The target is Snaclec B2 from Macrovipera lebetinus.

Target sequence: LNCASGWSGYDQHCYKVFDKPKSWADAEKFCKKQTSGGHLVSFHSSEETDFVVKLVSQTLESQILWMGLSKVWNQCDWGWSNGAKLKYKAWAEESYCVYFSSTKKGWRSRACRLLGHFVCKSPA

Starting antibody Fv, with heavy chain (HC) and light chain (LC) each numbered sequentially: VH: QVQLVQSGAEVKKPGASVKVSCKASGYTFTDYKMHWVRQAPGQGLEWVGWISPNDGDTFYAQKFRGRVTMTRDTSISTAYMELSRLRSDDTAVYYCARDSGSVGRRRTSFDPWGRGTLVTVSS VL: QAVLTQPPSVSGAPGQRVTISCTGSSSQLGDESNAHWYQQLPGTAPKLLIYENNKRPSGVPDRFSGSKSGTSASLAITGLQAEDEADYYCQSLDTNYAVRVFGGGTQLTVL

Structure prediction before any mutation:
Amino acid sequence: LNCASGWSGYDQHCYKVFDKPKSWADAEKFCKKQTSGGHLVSFHSSEETDFVVKLVSQTLESQILWMGLSKVWNQCDWGWSNGAKLKYKAWAEESYCVYFSSTKKGWRSRACRLLGHFVCKSPA
Amino acid sequence: QVQLVQSGAEVKKPGASVKVSCKASGYTFTDYKMHWVRQAPGQGLEWVGWISPNDGDTFYAQKFRGRVTMTRDTSISTAYMELSRLRSDDTAVYYCARDSGSVGRRRTSFDPWGRGTLVTVSS
Amino acid sequence: QAVLTQPPSVSGAPGQRVTISCTGSSSQLGDESNAHWYQQLPGTAPKLLIYENNKRPSGVPDRFSGSKSGTSASLAITGLQAEDEADYYCQSLDTNYAVRVFGGGTQLTVL
């Protein structure tokens, strides 16, 4: 309800869209610096998603919005289809990060090093 | 009427710098990013980067990082692009172009464009 | 130095329909990037003709239209007129690096 100037409130959280593109790691670091408890946006319901989509559509044409969800391949329990364990690894990309596609209204993943716009979320 | 009026043609020697200006009128200057696009003679359009006039933040194409500096003076609604260590292949018309959407409603297209500033780099 | 691919030239007679294609990679013209089109008359600055794939700015006649499918965009001009003789550029956002990318341009000649 009480959000800093330029931030939008929804359900006890504050949100802001940023249009300078950053890698996932840089965007997360940026959100943490913007406000106490700041992170890349997380989605916990379809209603929260609709709010953020509306907020983004008012600010950006952007199709790529980093979210606070990432996957580091070394943390996954991989296995070969023949049952063998994965020991030798040759990942060209070691992690994928999740973005919201505003045009597809859904989650997608890509290499974390690529640049995207993003939304920061913090407690009100 | 929204207008972008650019500074006049420049002739420079290799190794020099050039600073091109773009004065905006007919809209709130700080509400829209300003882009710079160049066109070498007989060639296509090449995006250089943008500046956000409200906070001075910039974003440059990789090819120009380290040689280009974009600035603005909000008191006179003017954006600037400076290109250093000029080479003969920097000879081009340099356009300013407004982001077609305002700050907060950004788009990825350009409208309007300035008339362009010819920069000629010759020895 | 990504460049969207356009044919170098097209031609048509007055009153005919012409199309200009623009193709790119999935990061350049995929389902998360829009195509925009500019007309550049000889000796002038580019002018926005089509934005967000198929939208016309105020003052652009409806004989200009745009479309996008897959990683290919198209500009159509119907009722071709002599004043349409110009260079045409497509443009998009490359979503991998958040940079603007232009096509190489297409010279339209009206015969």

No experiment stands behind these structures or binding outcomes; all are predictions.

The bottom line on HC Tyr32→His/HC Gly104→Ser/HC Arg106→Ile/LC Asn96→Asp was far poorer predicted binding than the starting design. HC Arg106 had formed a salt bridge with target Asp19 and lain against Leu60, while the backbones of HC Gly104 and LC Asn96 bonded to target Thr59 and Leu115, respectively. Isoleucine cannot keep that salt bridge, but the mutant had no reliable pose, and no single replacement could be blamed.

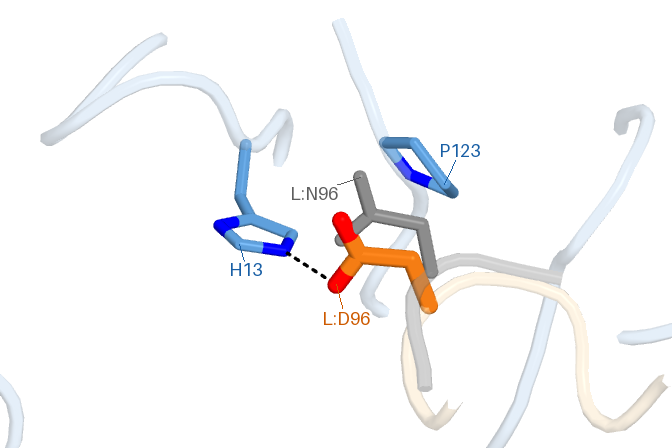
LC Asn96→Asp with target His13 and Pro123, the old binder overlaid on the new pose, showing the old side chain in gray, the new in orange and target residues in blue. In every panel, a dashed line is a polar contact in that particular model; the text counts only contacts that most of the models share.

HC Lys33→Tyr/HC Gly104→Arg/LC Asn96→Asp/LC Ala98→Arg was a predicted impairment. HC Lys33 had also paired with target Asp19, and the small LC Ala98 had rested on target Pro21. Lost charge or added bulk may have hurt, though the modelled placement was too uncertain to tell.

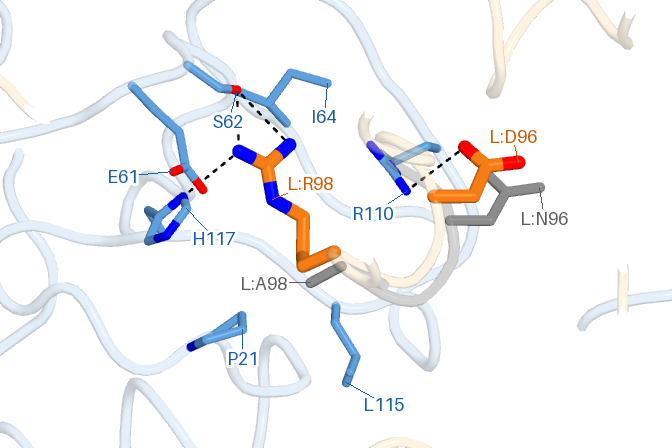
LC Ala98→Arg/LC Asn96→Asp with target Pro21, Glu61, Arg110 and Leu115.

With HC Phe59→Leu/HC Gly104→Gln/HC Arg105→Ser/LC Tyr97→Met, binding was expected to weaken greatly. HC Phe59 had covered target Pro21 and Leu115, whereas HC Arg105 and LC Tyr97 had only grazed the surface. Losing the aromatic ring or the glycine's flexibility could have mattered, but no dependable pose emerged.

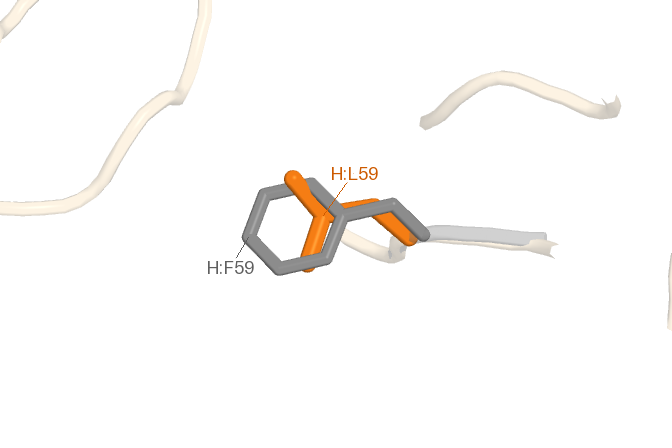
HC Phe59→Leu, with the old binder overlaid on the new pose and no target residue near enough to draw.

The HC Arg106→Val mutant, modelled with the target, appeared to be a weaker binder, so the starting design remained the running best. Its new contacts were uncertain, but here the replacement stood alone. A short, neutral side chain cannot reproduce arginine's reach and charge pairing with target Asp19, which probably applied to the earlier isoleucine too.

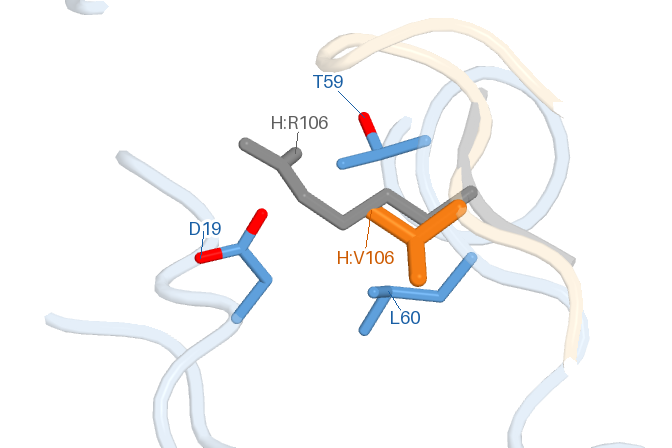
HC Arg106→Val with target Asp19, Thr59 and Leu60.

When HC Asp57→Asn/HC Arg105→His/HC Arg107→Lys/HC Thr108→Tyr was introduced into the running best, predicted binding declined. HC Asp57 had made a salt bridge with target Lys20, and HC Thr108 had hydrogen-bonded to target Glu61. Neutralizing the first or enlarging the second were plausible costs, which could not be checked without a trustworthy pose.

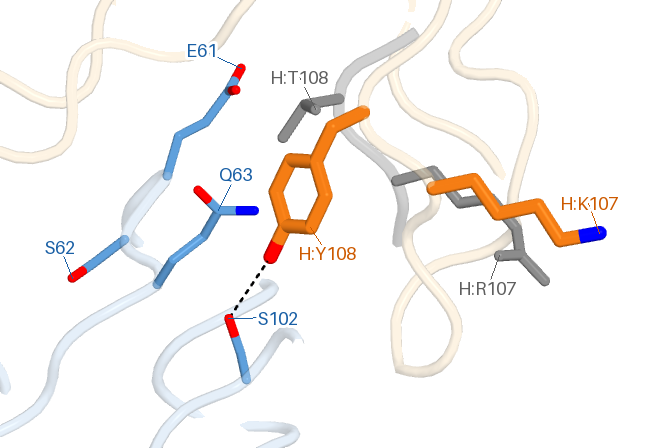
HC Thr108→Tyr/HC Arg107→Lys with target Glu61, Ser62 and Gln63, the old binder overlaid on the new pose.

The verdict on LC Thr95→Gln was essentially unchanged predicted binding, and it was not kept. Glutamine preserved the packing against target Ile64 and the backbone hydrogen bond to Arg110, and its longer side chain bonded to Ser62. That gain may have been cancelled nearby, where LC Asp31 lost its salt bridge to target Arg108 and LC Glu32 let go of target Tyr99.

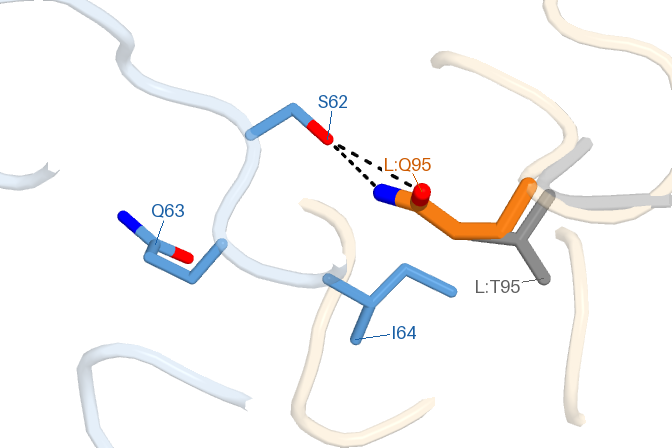
LC Thr95→Gln with target Ser62, Gln63 and Ile64.

HC Asp99→Arg/HC Thr108→Glu/LC Glu52→Tyr/LC Asn96→Asp was a predicted improvement and became the running best. Much of the change centred on target Glu61. HC Arg99 formed a salt bridge with it, where aspartate had made no lasting contact, and LC Tyr52 removed a negative charge that had sat beside it. HC Lys33 now paired with it too, while HC Glu108 gave up threonine's bonds there for one to target Gln63.

LC Asp96 kept asparagine's contacts with target Leu114 and Leu115, and HC Arg107 settled against target Leu60. Better charge matching around target Glu61 seemed the likeliest explanation, although no replacement could take individual credit.

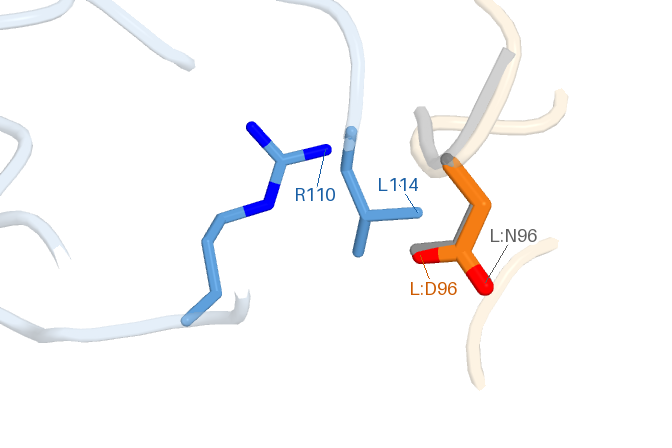
LC Asn96→Asp with target Arg110 and Leu114.

Once HC Val103→His/HC Gly104→Tyr/LC Thr95→Met/LC Asp96→Trp was applied, the hold on the target was expected to weaken sharply. The two HC residues had been peripheral, but LC Thr95 and LC Asp96 had fitted against target Ile64 and Leu114 and made backbone hydrogen bonds. Every replacement added bulk, so crowding was possible, though the complex could not be modelled with confidence.

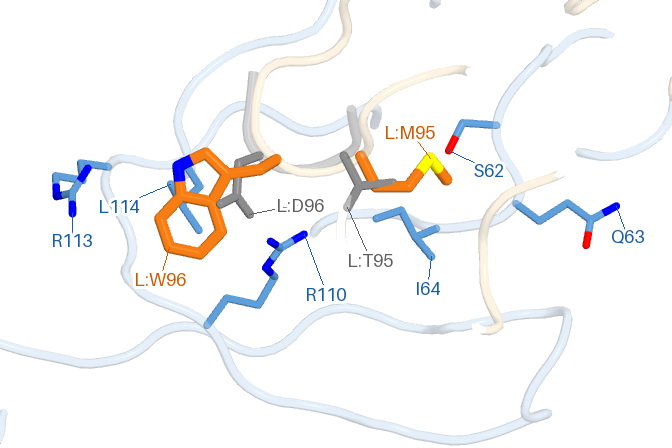
LC Thr95→Met/LC Asp96→Trp with target Ile64, Arg110 and Leu114.

Modelled in the complex, the HC Arg107→Trp mutant seemed little different as a binder and was set aside. Arginine had bonded to the backbone of target Ser57 and Leu60, whereas tryptophan merely brushed Glu61, which also lost its salt bridge with HC Lys33. HC Arg106 picked up contacts with target Leu60 and Glu61, perhaps compensating.

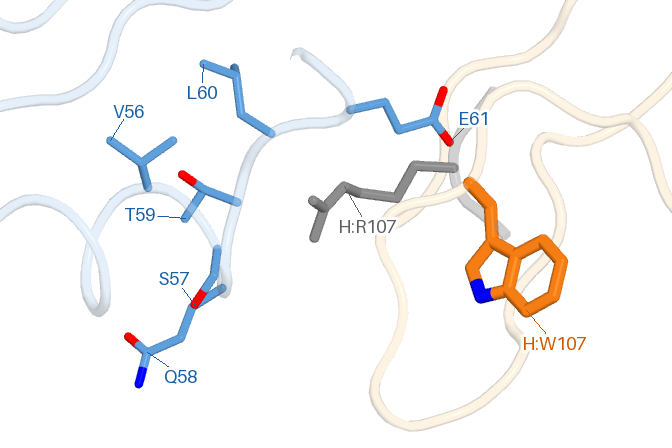
HC Arg107→Trp with target Ser57, Leu60 and Glu61.

When HC Arg99→Asp/HC Val103→Leu/HC Glu108→Thr/LC Thr95→Val entered the running best, computed binding fell steeply. Two replacements restored starting residues, removing the arginine paired with target Glu61 and the glutamate bonded to target Gln63. This fitted the charge argument, but the pose was unreliable, and the other replacements, including valine at the position facing target Ile64, may have contributed.

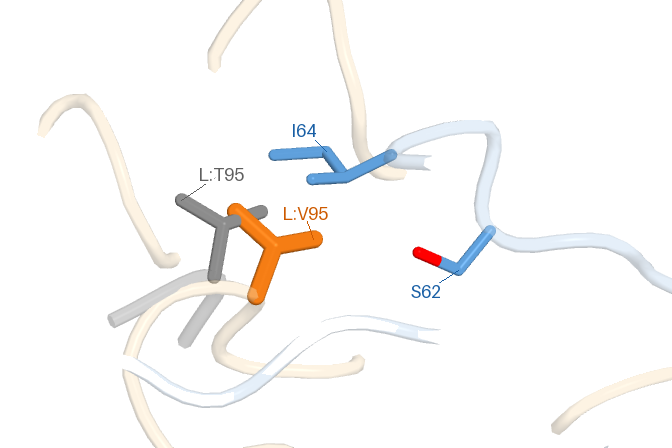
LC Thr95→Val with target Ser62 and Ile64.

For LC Ala98→Gln, the upshot was improved predicted binding, and this replacement was carried forward. Alanine had reached only target Pro21. Glutamine also lay against Leu115 and His117 and hydrogen-bonded to Ser62 and the Leu115 backbone, while LC Glu32 regained its packing on target Tyr99. The site apparently suited a longer side chain with a polar tip.

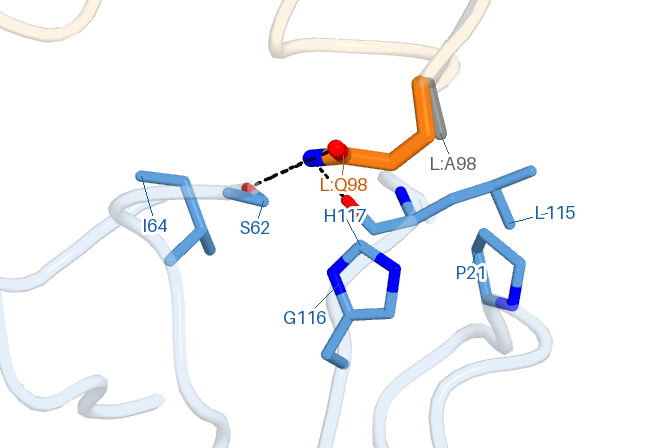
LC Ala98→Gln with target Pro21, Ser62, Leu115 and His117.

HC Gly104→Leu came out as a slight predicted improvement and joined the running best. Glycine had by now only skimmed target Ser57 and Leu60, leucine scarcely met Ser57, and HC Glu108 lost its bond to target Gln63. The contacts did not explain the gain, but glycine was evidently dispensable in this background.

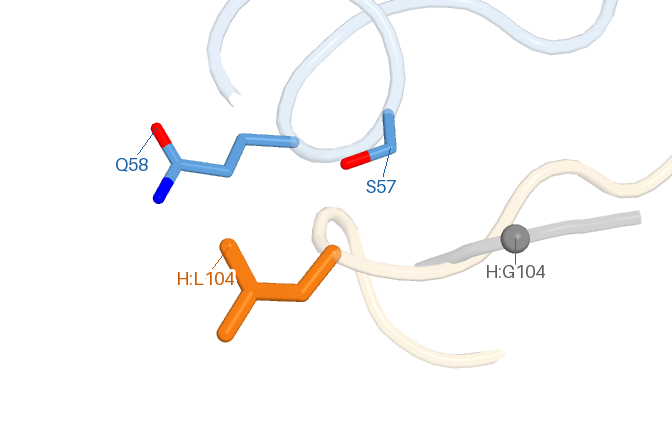
HC Gly104→Leu with target Ser57 and Gln58, the old binder overlaid on the new pose.

With HC Pro53→Ile/HC Val103→Ala/LC Glu32→Asp/LC Gln98→His in place, binding was expected to weaken greatly. Neither HC position made steady contact before or after. The shorter LC Asp32 kept most of glutamate's contacts but missed target Thr103, and LC His98 retained the bond to the target Leu115 backbone. Elsewhere, HC Asp55 and HC Asp57 came close to target Asp19. Removing the proline may have reshaped their loop and caused repulsion, although this mutant did not isolate that effect.

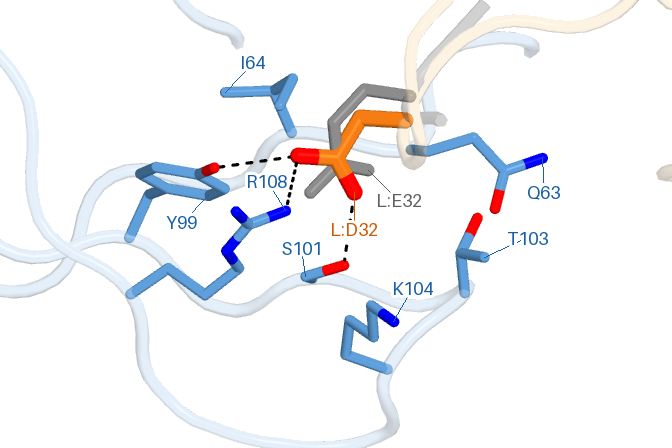
LC Glu32→Asp with target Tyr99, Ser101, Thr103 and Arg108.

The modelled LC Gln98→Phe mutant looked like a weaker binder. Phenylalanine covered target Pro21, Leu115 and His117 and added Gly116, but could not donate glutamine's hydrogen bond to the Leu115 backbone. HC Lys33 also lost its salt bridge with target Glu61. Extra packing apparently did not repay those polar losses.

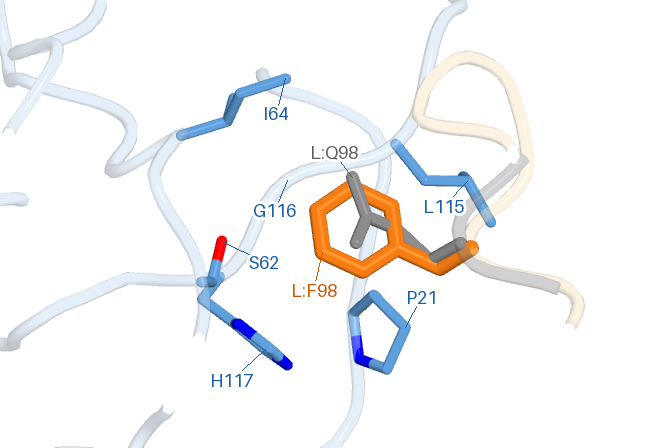
LC Gln98→Phe with target Pro21, Leu115, Gly116 and His117.

When HC Lys33→Gln was introduced, predicted binding held about steady, and the running best stayed as it was. Lysine had bridged target Asp19 and Glu61, while glutamine hardly reached Asp19. Neighbours may have made up the difference, since HC Ser52 bonded to target Asp19 and HC Arg99 recovered a salt bridge with target Glu61.

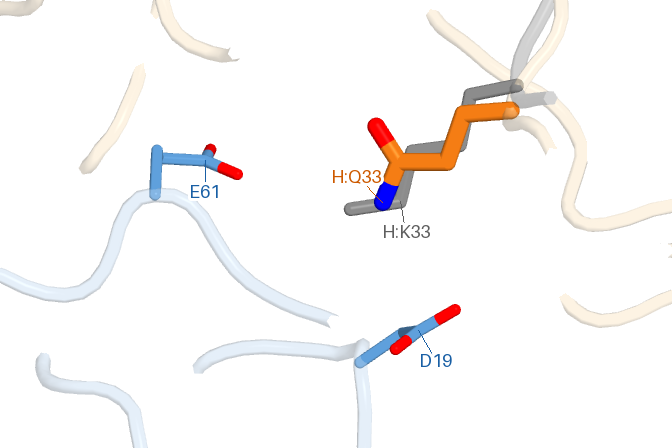
HC Lys33→Gln with target Asp19 and Glu61.

The best design overall carried HC Asp99→Arg/HC Gly104→Leu/HC Thr108→Glu/LC Glu52→Tyr/LC Asn96→Asp/LC Ala98→Gln. It was predicted to bind far better than the start, with moderate confidence in the modelled interface.

Final sequence: VH: QVQLVQSGAEVKKPGASVKVSCKASGYTFTDYKMHWVRQAPGQGLEWVGWISPNDGDTFYAQKFRGRVTMTRDTSISTAYMELSRLRSDDTAVYYCARRSGSVLRRRESFDPWGRGTLVTVSS VL: QAVLTQPPSVSGAPGQRVTISCTGSSSQLGDESNAHWYQQLPGTAPKLLIYYNNKRPSGVPDRFSGSKSGTSASLAITGLQAEDEADYYCQSLDTDYQVRVFGGGTQLTVL

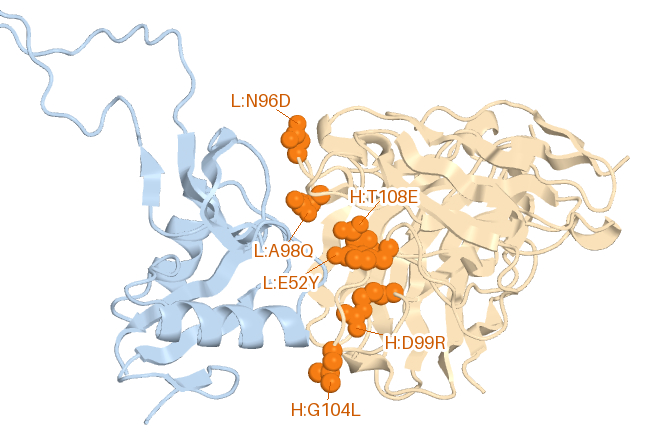
The whole final complex, with the target in pale blue, the binder in pale orange and side chains that differ from the start as orange spheres.

The predictions favored a binder that matched this target's charges patch by patch. Target Asp19 and Glu61 suited basic or hydrogen-bonding partners, supplied by HC Arg99 and HC Lys33, although the latter could give way to glutamine. Arginine was also preferred to valine at HC position 106. The basic patches suited acids: HC Asp57 at target Lys20, LC Asp31 at target Lys104 and Arg108, LC Glu32 at target Arg108, and LC Asp96 at target Arg110.

Around target Pro21 and Leu115, the favored design kept the aromatic HC Phe59 and added LC Gln98, which could both pack and bond to the target backbone. The predictions argued against a purely hydrophobic side chain at LC position 98 and, more tentatively, against acids crowding target Asp19 or Glu61 and bulky residues placed together at LC positions 95 and 96.